Target, the bacterial RNA-binding protein KhpA: MKQLIEYIVSNIVNHPESVSVSEEATEDKDTTKYLIKVDPEDVGRVIGKQGKVIKAIRQLVRIAAIQKGTRAIVDLLEDETKVAAPQEPPAESPAETSVELSTEE

Starting design, a 94-residue minibinder: NPLEKKYREAKKEMEEMIKEMLKKLQKKLEKRKEKAGGEYAKEIEELIKESDSIYESLSEIMEAFLERAKEKGSPKSIELALAAFKRFLRMLLQ

In silico complex, binder last:
């Protein structure tokens, strides 16, 4: 799963060398959380207009996981506040991550 | 405009690949549903019903690959994006 996500993201960003995907266990042993980290310049590219790219990544990864009998959650790491804080496209994205970004509006 | 022509040809080919991939994916998901337990069978059934949404998601990834390639300004970059998308589809079916 990790390789699939890395492949997608590496083909859409300007800095493919900065792309990394980490795995995080969840409370459900059948579900793995994948955290995408990219260069801060590339965050908007991974999200896409109206969050369409990250939404597409989530759906396609879900499909790949279910074919293997597992589940996957995909999140984009947006811990770039120390670099380019309030001007970032994630603040403009309408439906990125319901939990984390609702406080950044 | 040779770059724009290459872009349109690649996009058309990639759209046909998406259609083929969706047919294969649907058949694979139907087989998986027959073998799967209760919760996975329900999730697979939902995926089968979402074929238009899956097409849209694949199209979004296609557009993202092609836009990056077009920004590089070379017809070769578009050819590489086409090859990368083909490999992505194979990875997705595995």
């Amino acid at each position: 799963m990790k390789q699939l996500i890395e492949y997608i993201v590496s083909n859409i960003v300007n800095h493919p060398e900065s792309v990394s995907v980490s795995e995080e266990a969840t409370e459900d042993k059948d579900t793995t959380k994948y955290l995408i980290k990219v260069d801060p310049e590339d965050v908007g590219r991974v999200i896409g207009k109206q969050g369409k790219v990250i939404k597409a990544i989530r759906q396609l990864v879900r499909i790949a996981a279910i074919q293997k009998g597992t589940r996957a959650i995909v999140d984009l790491l947006e811990d770039e506040t120390k670099v380019a804080a309030p001007q970032e496209p994630p603040a403009e994205s309408p439906a990125e991550t319901s939990v984390e970004l609702s406080t950044e509006e | 405009n040779p770059l724009e022509k290459k872009y349109r040809e690649a996009k058309k080919e990639m759209e046909e690949m998406i259609k083929e991939m969706l047919k294969k994916l649907q058949k694979k998901l139907e087989k998986r549903k027959e073998k799967a337990g209760g919760e996975y069978a329900k999730e697979i059934e939902e995926l089968i019903k979402e074929s238009d949404s899956i097409y849209e998601s694949l199209s979004e990834i296609m557009e993202a690959f092609l836009e990056r390639a077009k920004e590089k300004g070379s017809p070769k970059s578009i050819e590489l994006a086409l090859a990368a998308f083909k490999r992505f589809l194979r990875m997705l079916l595995q």

The site is mostly helical. On the target, Leu4, Tyr7, Ile8, Ile12, Ala56, Leu60, Ile63 and Ile66 form a hydrophobic surface, bordered by polar residues including Arg45, Gln59, Arg62, Gln67 and Arg71. The binder lays its second helix along this surface, with the first and third helices adding contacts.

All structures and changes in binding described here come from computation, not experiment. Each variant is compared with the parent, the best design up to that point, and mutations always refer to the binder.

## Variant 1

Glu39→Arg with Tyr40→Met ranks level with the parent. Position 39, on the second helix, trades a salt bridge to target Arg71 for one to target Asp28, and now sits against Arg71's like charge. Met40 still touches target Ile66 and Gly69 but lacks the tyrosine's hydrogen bond to the Gly69 backbone. Gains and losses may cancel.

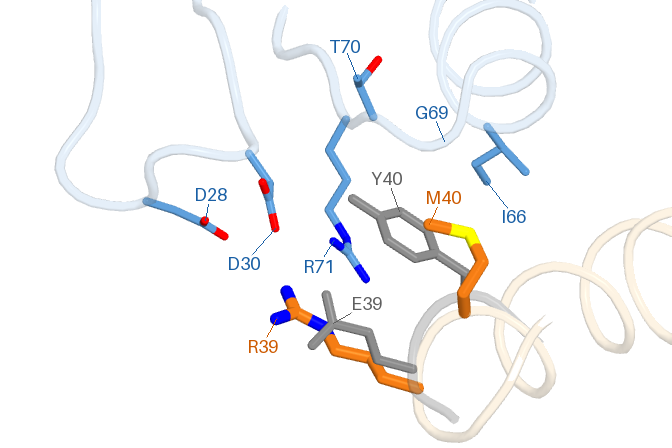
Tyr40→Met and Glu39→Arg near target Asp28, Ile66, Gly69 and Arg71, with old side chains gray, new ones orange and target residues blue. The close-ups each come from a single predicted structure, whose polar contacts are dashed; a bond that most other predictions lack is treated as absent in the text.

## Variant 2

Pairing Glu39→Arg with Glu43→Asp leaves predicted binding about the same. Arg39 reaches both Asp28 and Asp30 on the target. The shorter Asp43 keeps the salt bridge to target Arg71 but gives up the one to Arg62, so the charge pairs are rearranged without a net benefit.

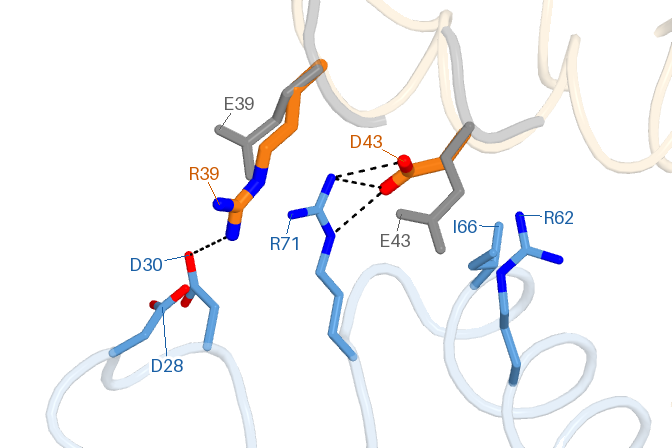
Glu43→Asp and Glu39→Arg with target Asp28, Asp30, Arg62 and Arg71.

## Variant 3

With Glu39→Arg, Tyr40→Met and Leu93→Ile, the modelled interface is essentially unchanged. Arg39 again pairs with target Asp28, and Met40 covers the same target residues as the tyrosine, minus the hydrogen bond. Position 93 only grazes target Gln67 with either side chain.

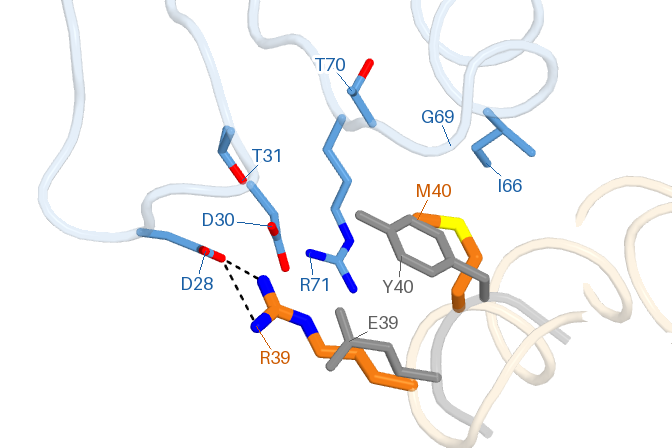
Tyr40→Met and Glu39→Arg beside target Asp28, Ile66, Gly69, Thr70 and Arg71.

## Variant 4

Glu43→Asp plus Gln94→Asn is computed to be neutral. Asp43 holds on to target Ile66 and Arg71 while losing Arg62, which suggests that this second salt bridge is dispensable. The binder's last residue hardly meets target Lys68 before or after.

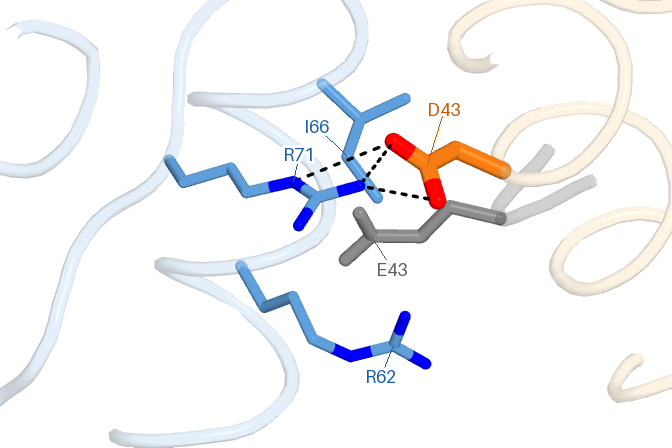
Glu43→Asp with target Arg62, Ile66 and Arg71.

## Variant 5

Tyr40→Met, Glu60→Val and Phe88→Met together come out ahead in the prediction. Binder Glu60 lay against target Lys52 alone, whereas the small, nonpolar valine also meets Val53 and Ala56. On the third helix, flexible Met88 keeps the ring's contacts with target Leu4, Tyr7 and Ile8 and adds Leu60. Met40 touches only target Gly69.

Broader hydrophobic packing at 60 and 88 is a plausible explanation, though no mutation is tested alone. This variant becomes the parent.

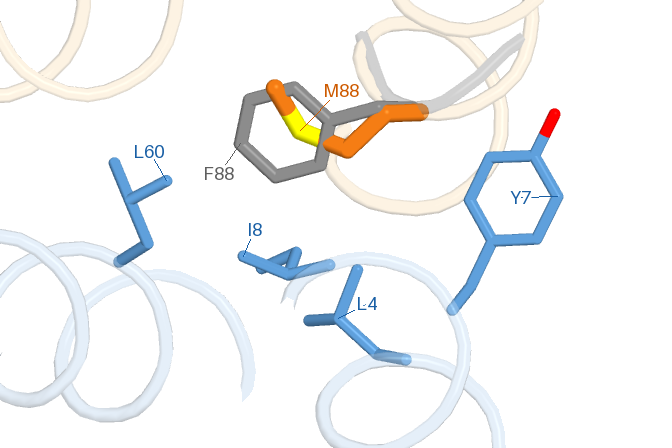
Phe88→Met among target Leu4, Tyr7, Ile8 and Leu60.

## Variant 6

Phe65→Trp with Arg68→Pro makes predicted binding much weaker. Trp65 adds contact with target Tyr7 and a hydrogen bond to the Ile8 backbone. However, Pro68 loses all of the arginine's contacts, including hydrogen bonds to target Asn14 and the Val13 backbone. Proline may also distort the second helix, as neighboring binder residues Ala64 and Glu71 lose contacts too.

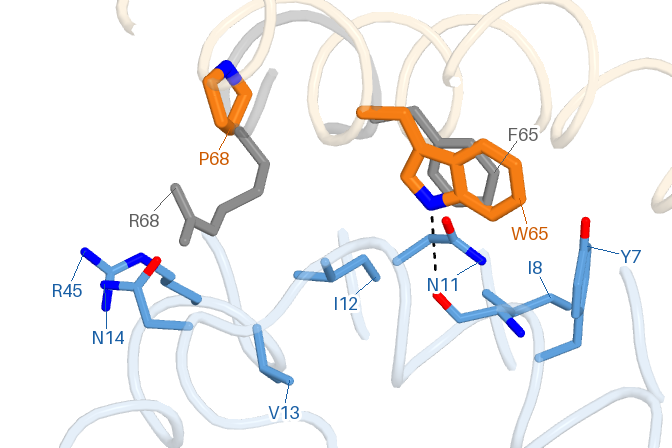
Phe65→Trp and Arg68→Pro near target Tyr7, Ile8, Ile12, Val13 and Asn14.

## Variant 7

The combination of Phe65→Trp, Arg68→Tyr and Ala84→Phe ranks far lower. The contacts do not explain this well: Tyr68 preserves the hydrogen bonds to target Val13 and Asn14, although it leaves Ile12, and Phe84 meets target Tyr7 as alanine did. This variant and the previous one both introduce Trp65 and remove Arg68, so an oversized ring or the missing arginine could be responsible.

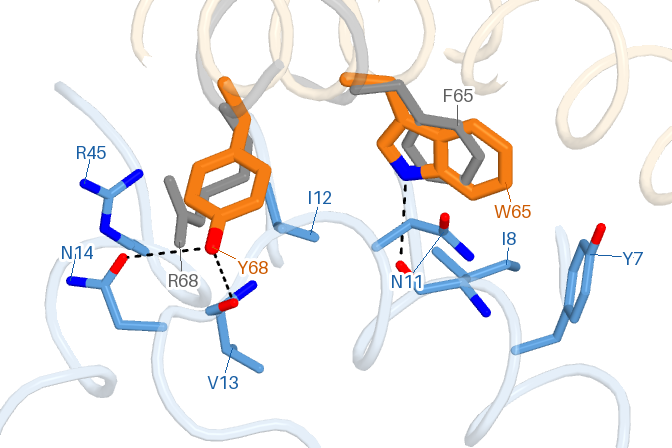
Arg68→Tyr and Phe65→Trp with target Ile8, Ile12, Val13, Asn14 and Arg45.

## Variant 8

With Glu39→Arg and Ala41→Lys, the modelled interface improves. Glu39 has no stable target contact in this parent, so Arg39 gains its salt bridge to target Asp28 and its packing against Arg71 without surrendering another pair. That may be why the result differs from earlier variants containing Arg39. Position 41 stays off the target, but an indirect effect of the lysine cannot be excluded. Both mutations are carried forward.

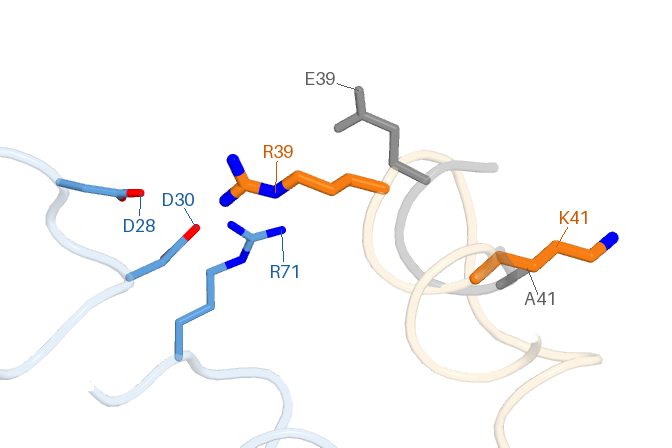
Glu39→Arg and Ala41→Lys with target Asp28, Asp30 and Arg71, the old binder overlaid on the new pose.

## Variant 9

Ile54→Leu, Val60→Phe and Arg87→Leu are computed to be unfavorable as a set. Leu54 still meets target Ile63, and Leu87 still meets target Tyr7. The clearest change is at 60, where phenylalanine touches target Lys52 but loses Val53 and Ala56. The ring may be too large to settle where valine does.

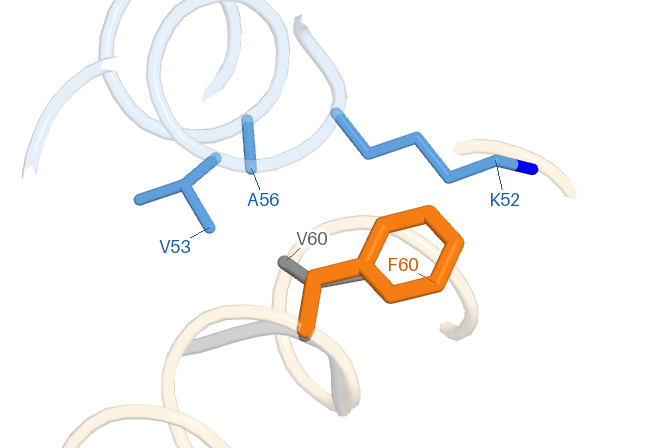
Val60→Phe beside target Lys52, Val53 and Ala56.

## Variant 10

Leu29→Gln and Leu93→Met make no appreciable difference to the prediction. Both sit at the fringe, with position 29 brushing target Ile66 and position 93 brushing Gln67. Binder Arg32 loses its hydrogen bond to the target Gln67 backbone at no evident cost.

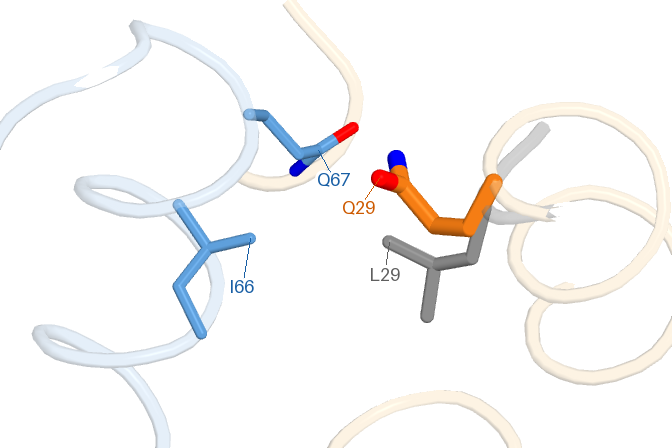
Leu29→Gln near target Ile66 and Gln67.

## Variant 11

Predicted binding is weaker with Leu47→Gln and Val60→Trp. Leu47 spans target Ile63 and Ile66, while the polar glutamine retains only Ile66. Trp60, like phenylalanine before it, touches target Lys52 without reaching Val53 or Ala56. Either loss of hydrophobic packing could account for the drop.

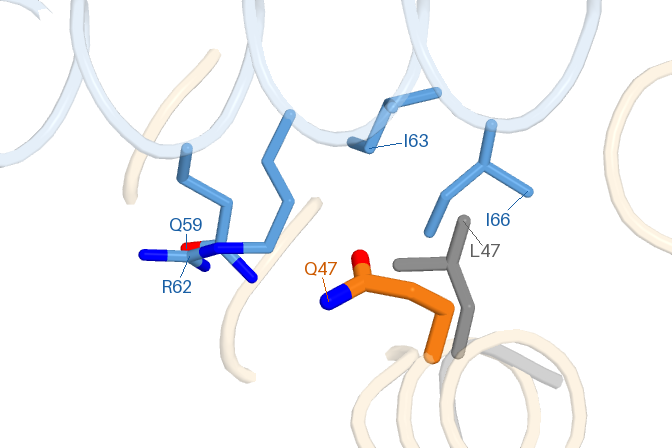
Leu47→Gln with target Gln59, Arg62, Ile63 and Ile66.

## Variant 12

Met17→Glu with Glu71→Gly ranks about equal to the parent. Position 17 makes no lasting contact with the target. Gly71 removes the salt bridge to target Arg45, and binder Arg68 shifts from target Asn14 toward Asn11. These polar contacts at the edge appear to be replaceable.

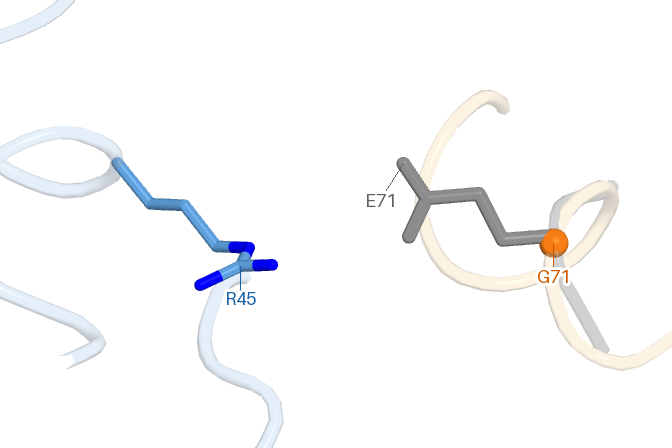
Glu71→Gly opposite target Arg45.

## Variant 13

Under Leu25→Pro and Met88→Phe, the modelled interface deteriorates sharply. Pro25 abandons target Ile63, and nearby binder Lys28 loses its hydrogen bond to target Gln67, consistent with proline disturbing the first helix. Phe88 touches target Leu4 but not Leu60, reversing an earlier mutation. The two effects cannot be separated here.

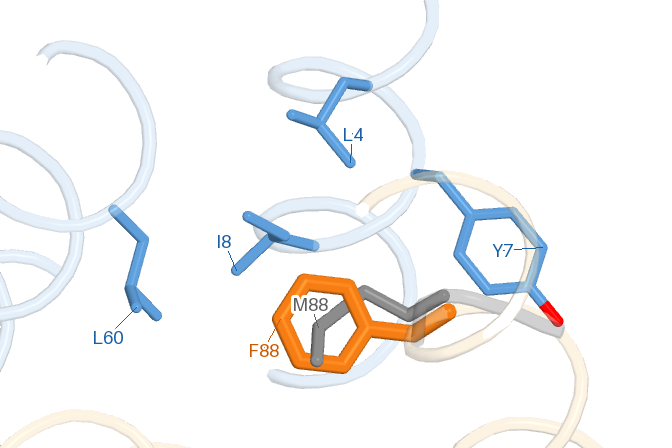
Met88→Phe among target Leu4, Tyr7, Ile8 and Leu60.

## Variant 14

Ile44→Lys, Glu50→Thr and Phe65→Asn come out far behind in the prediction. Phe65 covers target Ile8, Asn11 and Ile12, whereas the small, polar asparagine only skims the last two. Thr50 loses both a hydrogen bond to target Gln59 and a salt bridge to Arg62. Position 44 remains marginal at target Ile66, making the changes at 50 and 65 the likelier causes.

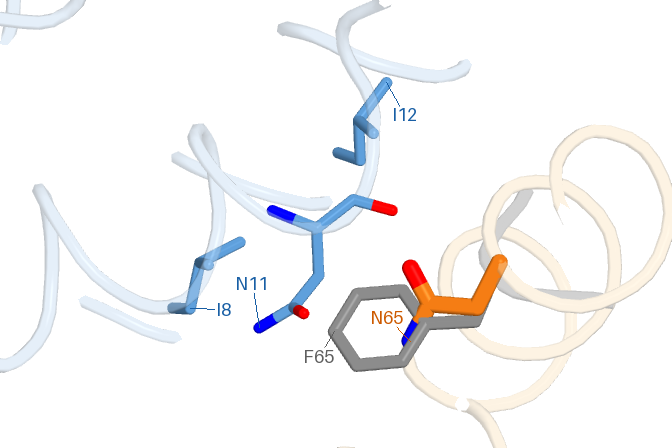
Phe65→Asn with target Ile8, Asn11 and Ile12.

## Variant 15

Predicted binding holds steady with Glu71→Ser and Pro75→Lys. Position 75 is out of contact with the target in both forms. Serine, like glycine, drops the salt bridge to target Arg45, a second indication that this pair contributes little.

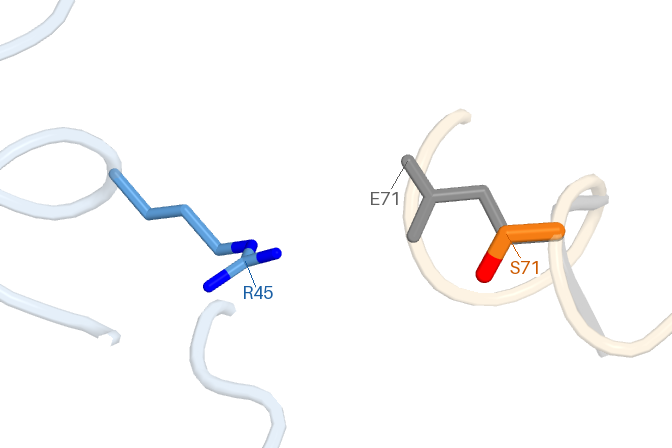
Glu71→Ser opposite target Arg45.

## Variant 16

Ala64→Ser plus Lys72→Arg is computed to be neither favorable nor unfavorable. Serine is small enough to rest against target Ile12 as alanine does, and Arg72 makes only glancing contact with target Val13.

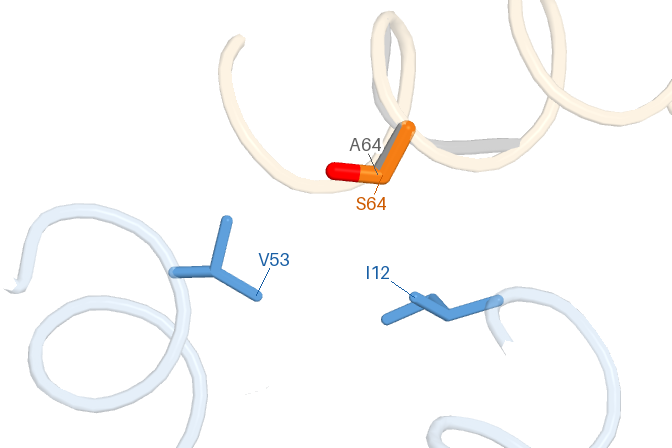
Ala64→Ser near target Ile12 and Val53.

## Variant 17

Arg32→Leu with Glu43→Asp gives stronger predicted binding. Leu32, on the first helix, stays against target Gln67 without the arginine's hydrogen bond to its backbone. Asp43 keeps the salt bridge to target Arg71 and adds packing on Ile66. Nearby, binder Leu25 gains contact with target Gln67, Ile44 with Ile66, and Glu46 pairs with Arg62.

This end of the interface seems to fit more closely. Asp43 appeared earlier only in neutral variants, so the gain may depend on Leu32 or on the changed parent. Both mutations enter the new parent.

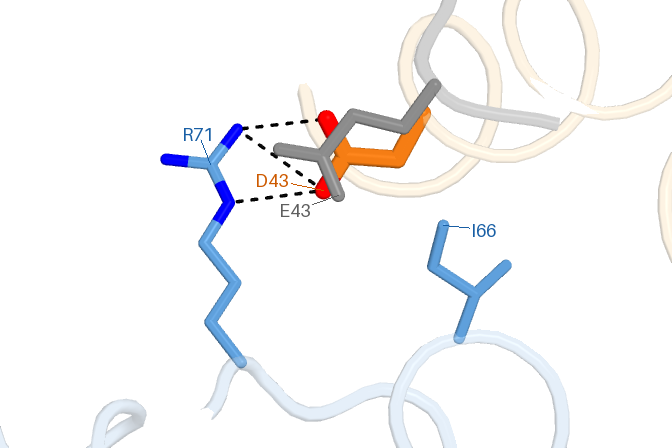
Glu43→Asp with target Ile66 and Arg71.

## Variant 18

Asp43→Glu with Leu58→Gln ranks lower. Glu43 still pairs with target Arg71 but leaves Ile66, and binder Glu46 loses its salt bridge to target Arg62. Gln58 stays against target Leu60, placing a polar amide on a hydrophobic side chain. Both changes could contribute.

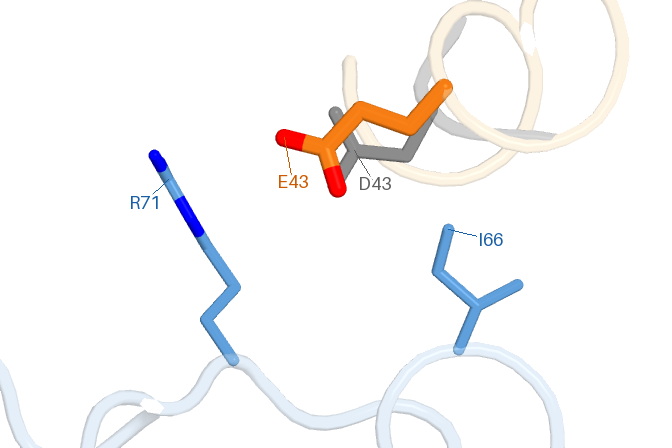
Asp43→Glu with target Ile66 and Arg71.

## The final design

Variant 17 is the best overall. It ranks far higher than the starting design, and its interface is predicted with confidence. It carries Arg32→Leu, Glu39→Arg, Tyr40→Met, Ala41→Lys, Glu43→Asp, Glu60→Val and Phe88→Met.

Final sequence: NPLEKKYREAKKEMEEMIKEMLKKLQKKLEKLKEKAGGRMKKDIEELIKESDSIYESLSVIMEAFLERAKEKGSPKSIELALAAFKRMLRMLLQ

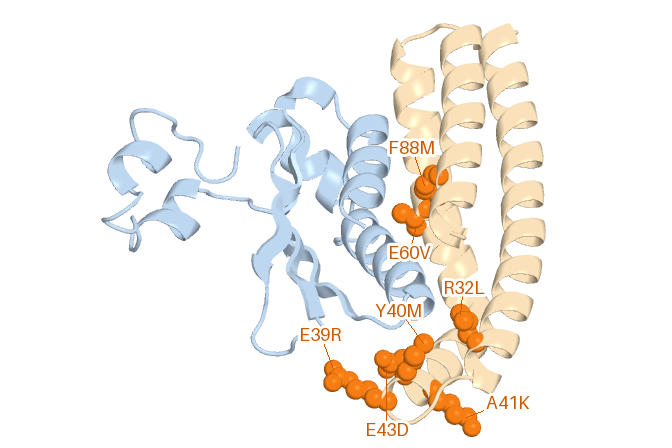
The final complex, with the target pale blue, the binder pale orange and side chains that differ from the start as orange spheres.

## What this target wants

The predictions favor continuous hydrophobic cover of the target's helices, with side chains sized to fit. That means phenylalanine at binder position 65 over target Ile8 and Ile12, a compact valine at 60 against Val53 and Ala56, and methionine at 88 reaching Tyr7, Ile8 and Leu60. Binder Leu25 and Leu47 cover target Ile63, Leu32 rests on Gln67, and Leu58, Ile61 and Leu92 surround Leu60.

Around this core, the favored design places acids at 43, 46 and 50 opposite target Arg71 and Arg62, arginine at 39 toward target Asp28, and arginine at 68 by the target's Val13–Asn14 loop. Binder positions 29, 71, 93 and 94 tolerate the substitutions tried.

The predictions argue against prolines within the contacting helices, aromatic rings at 60, tryptophan or asparagine at 65, glutamine at 47 or 58, and loss of the acid at 50. Every variant changes several residues, so these preferences for individual positions remain inferences.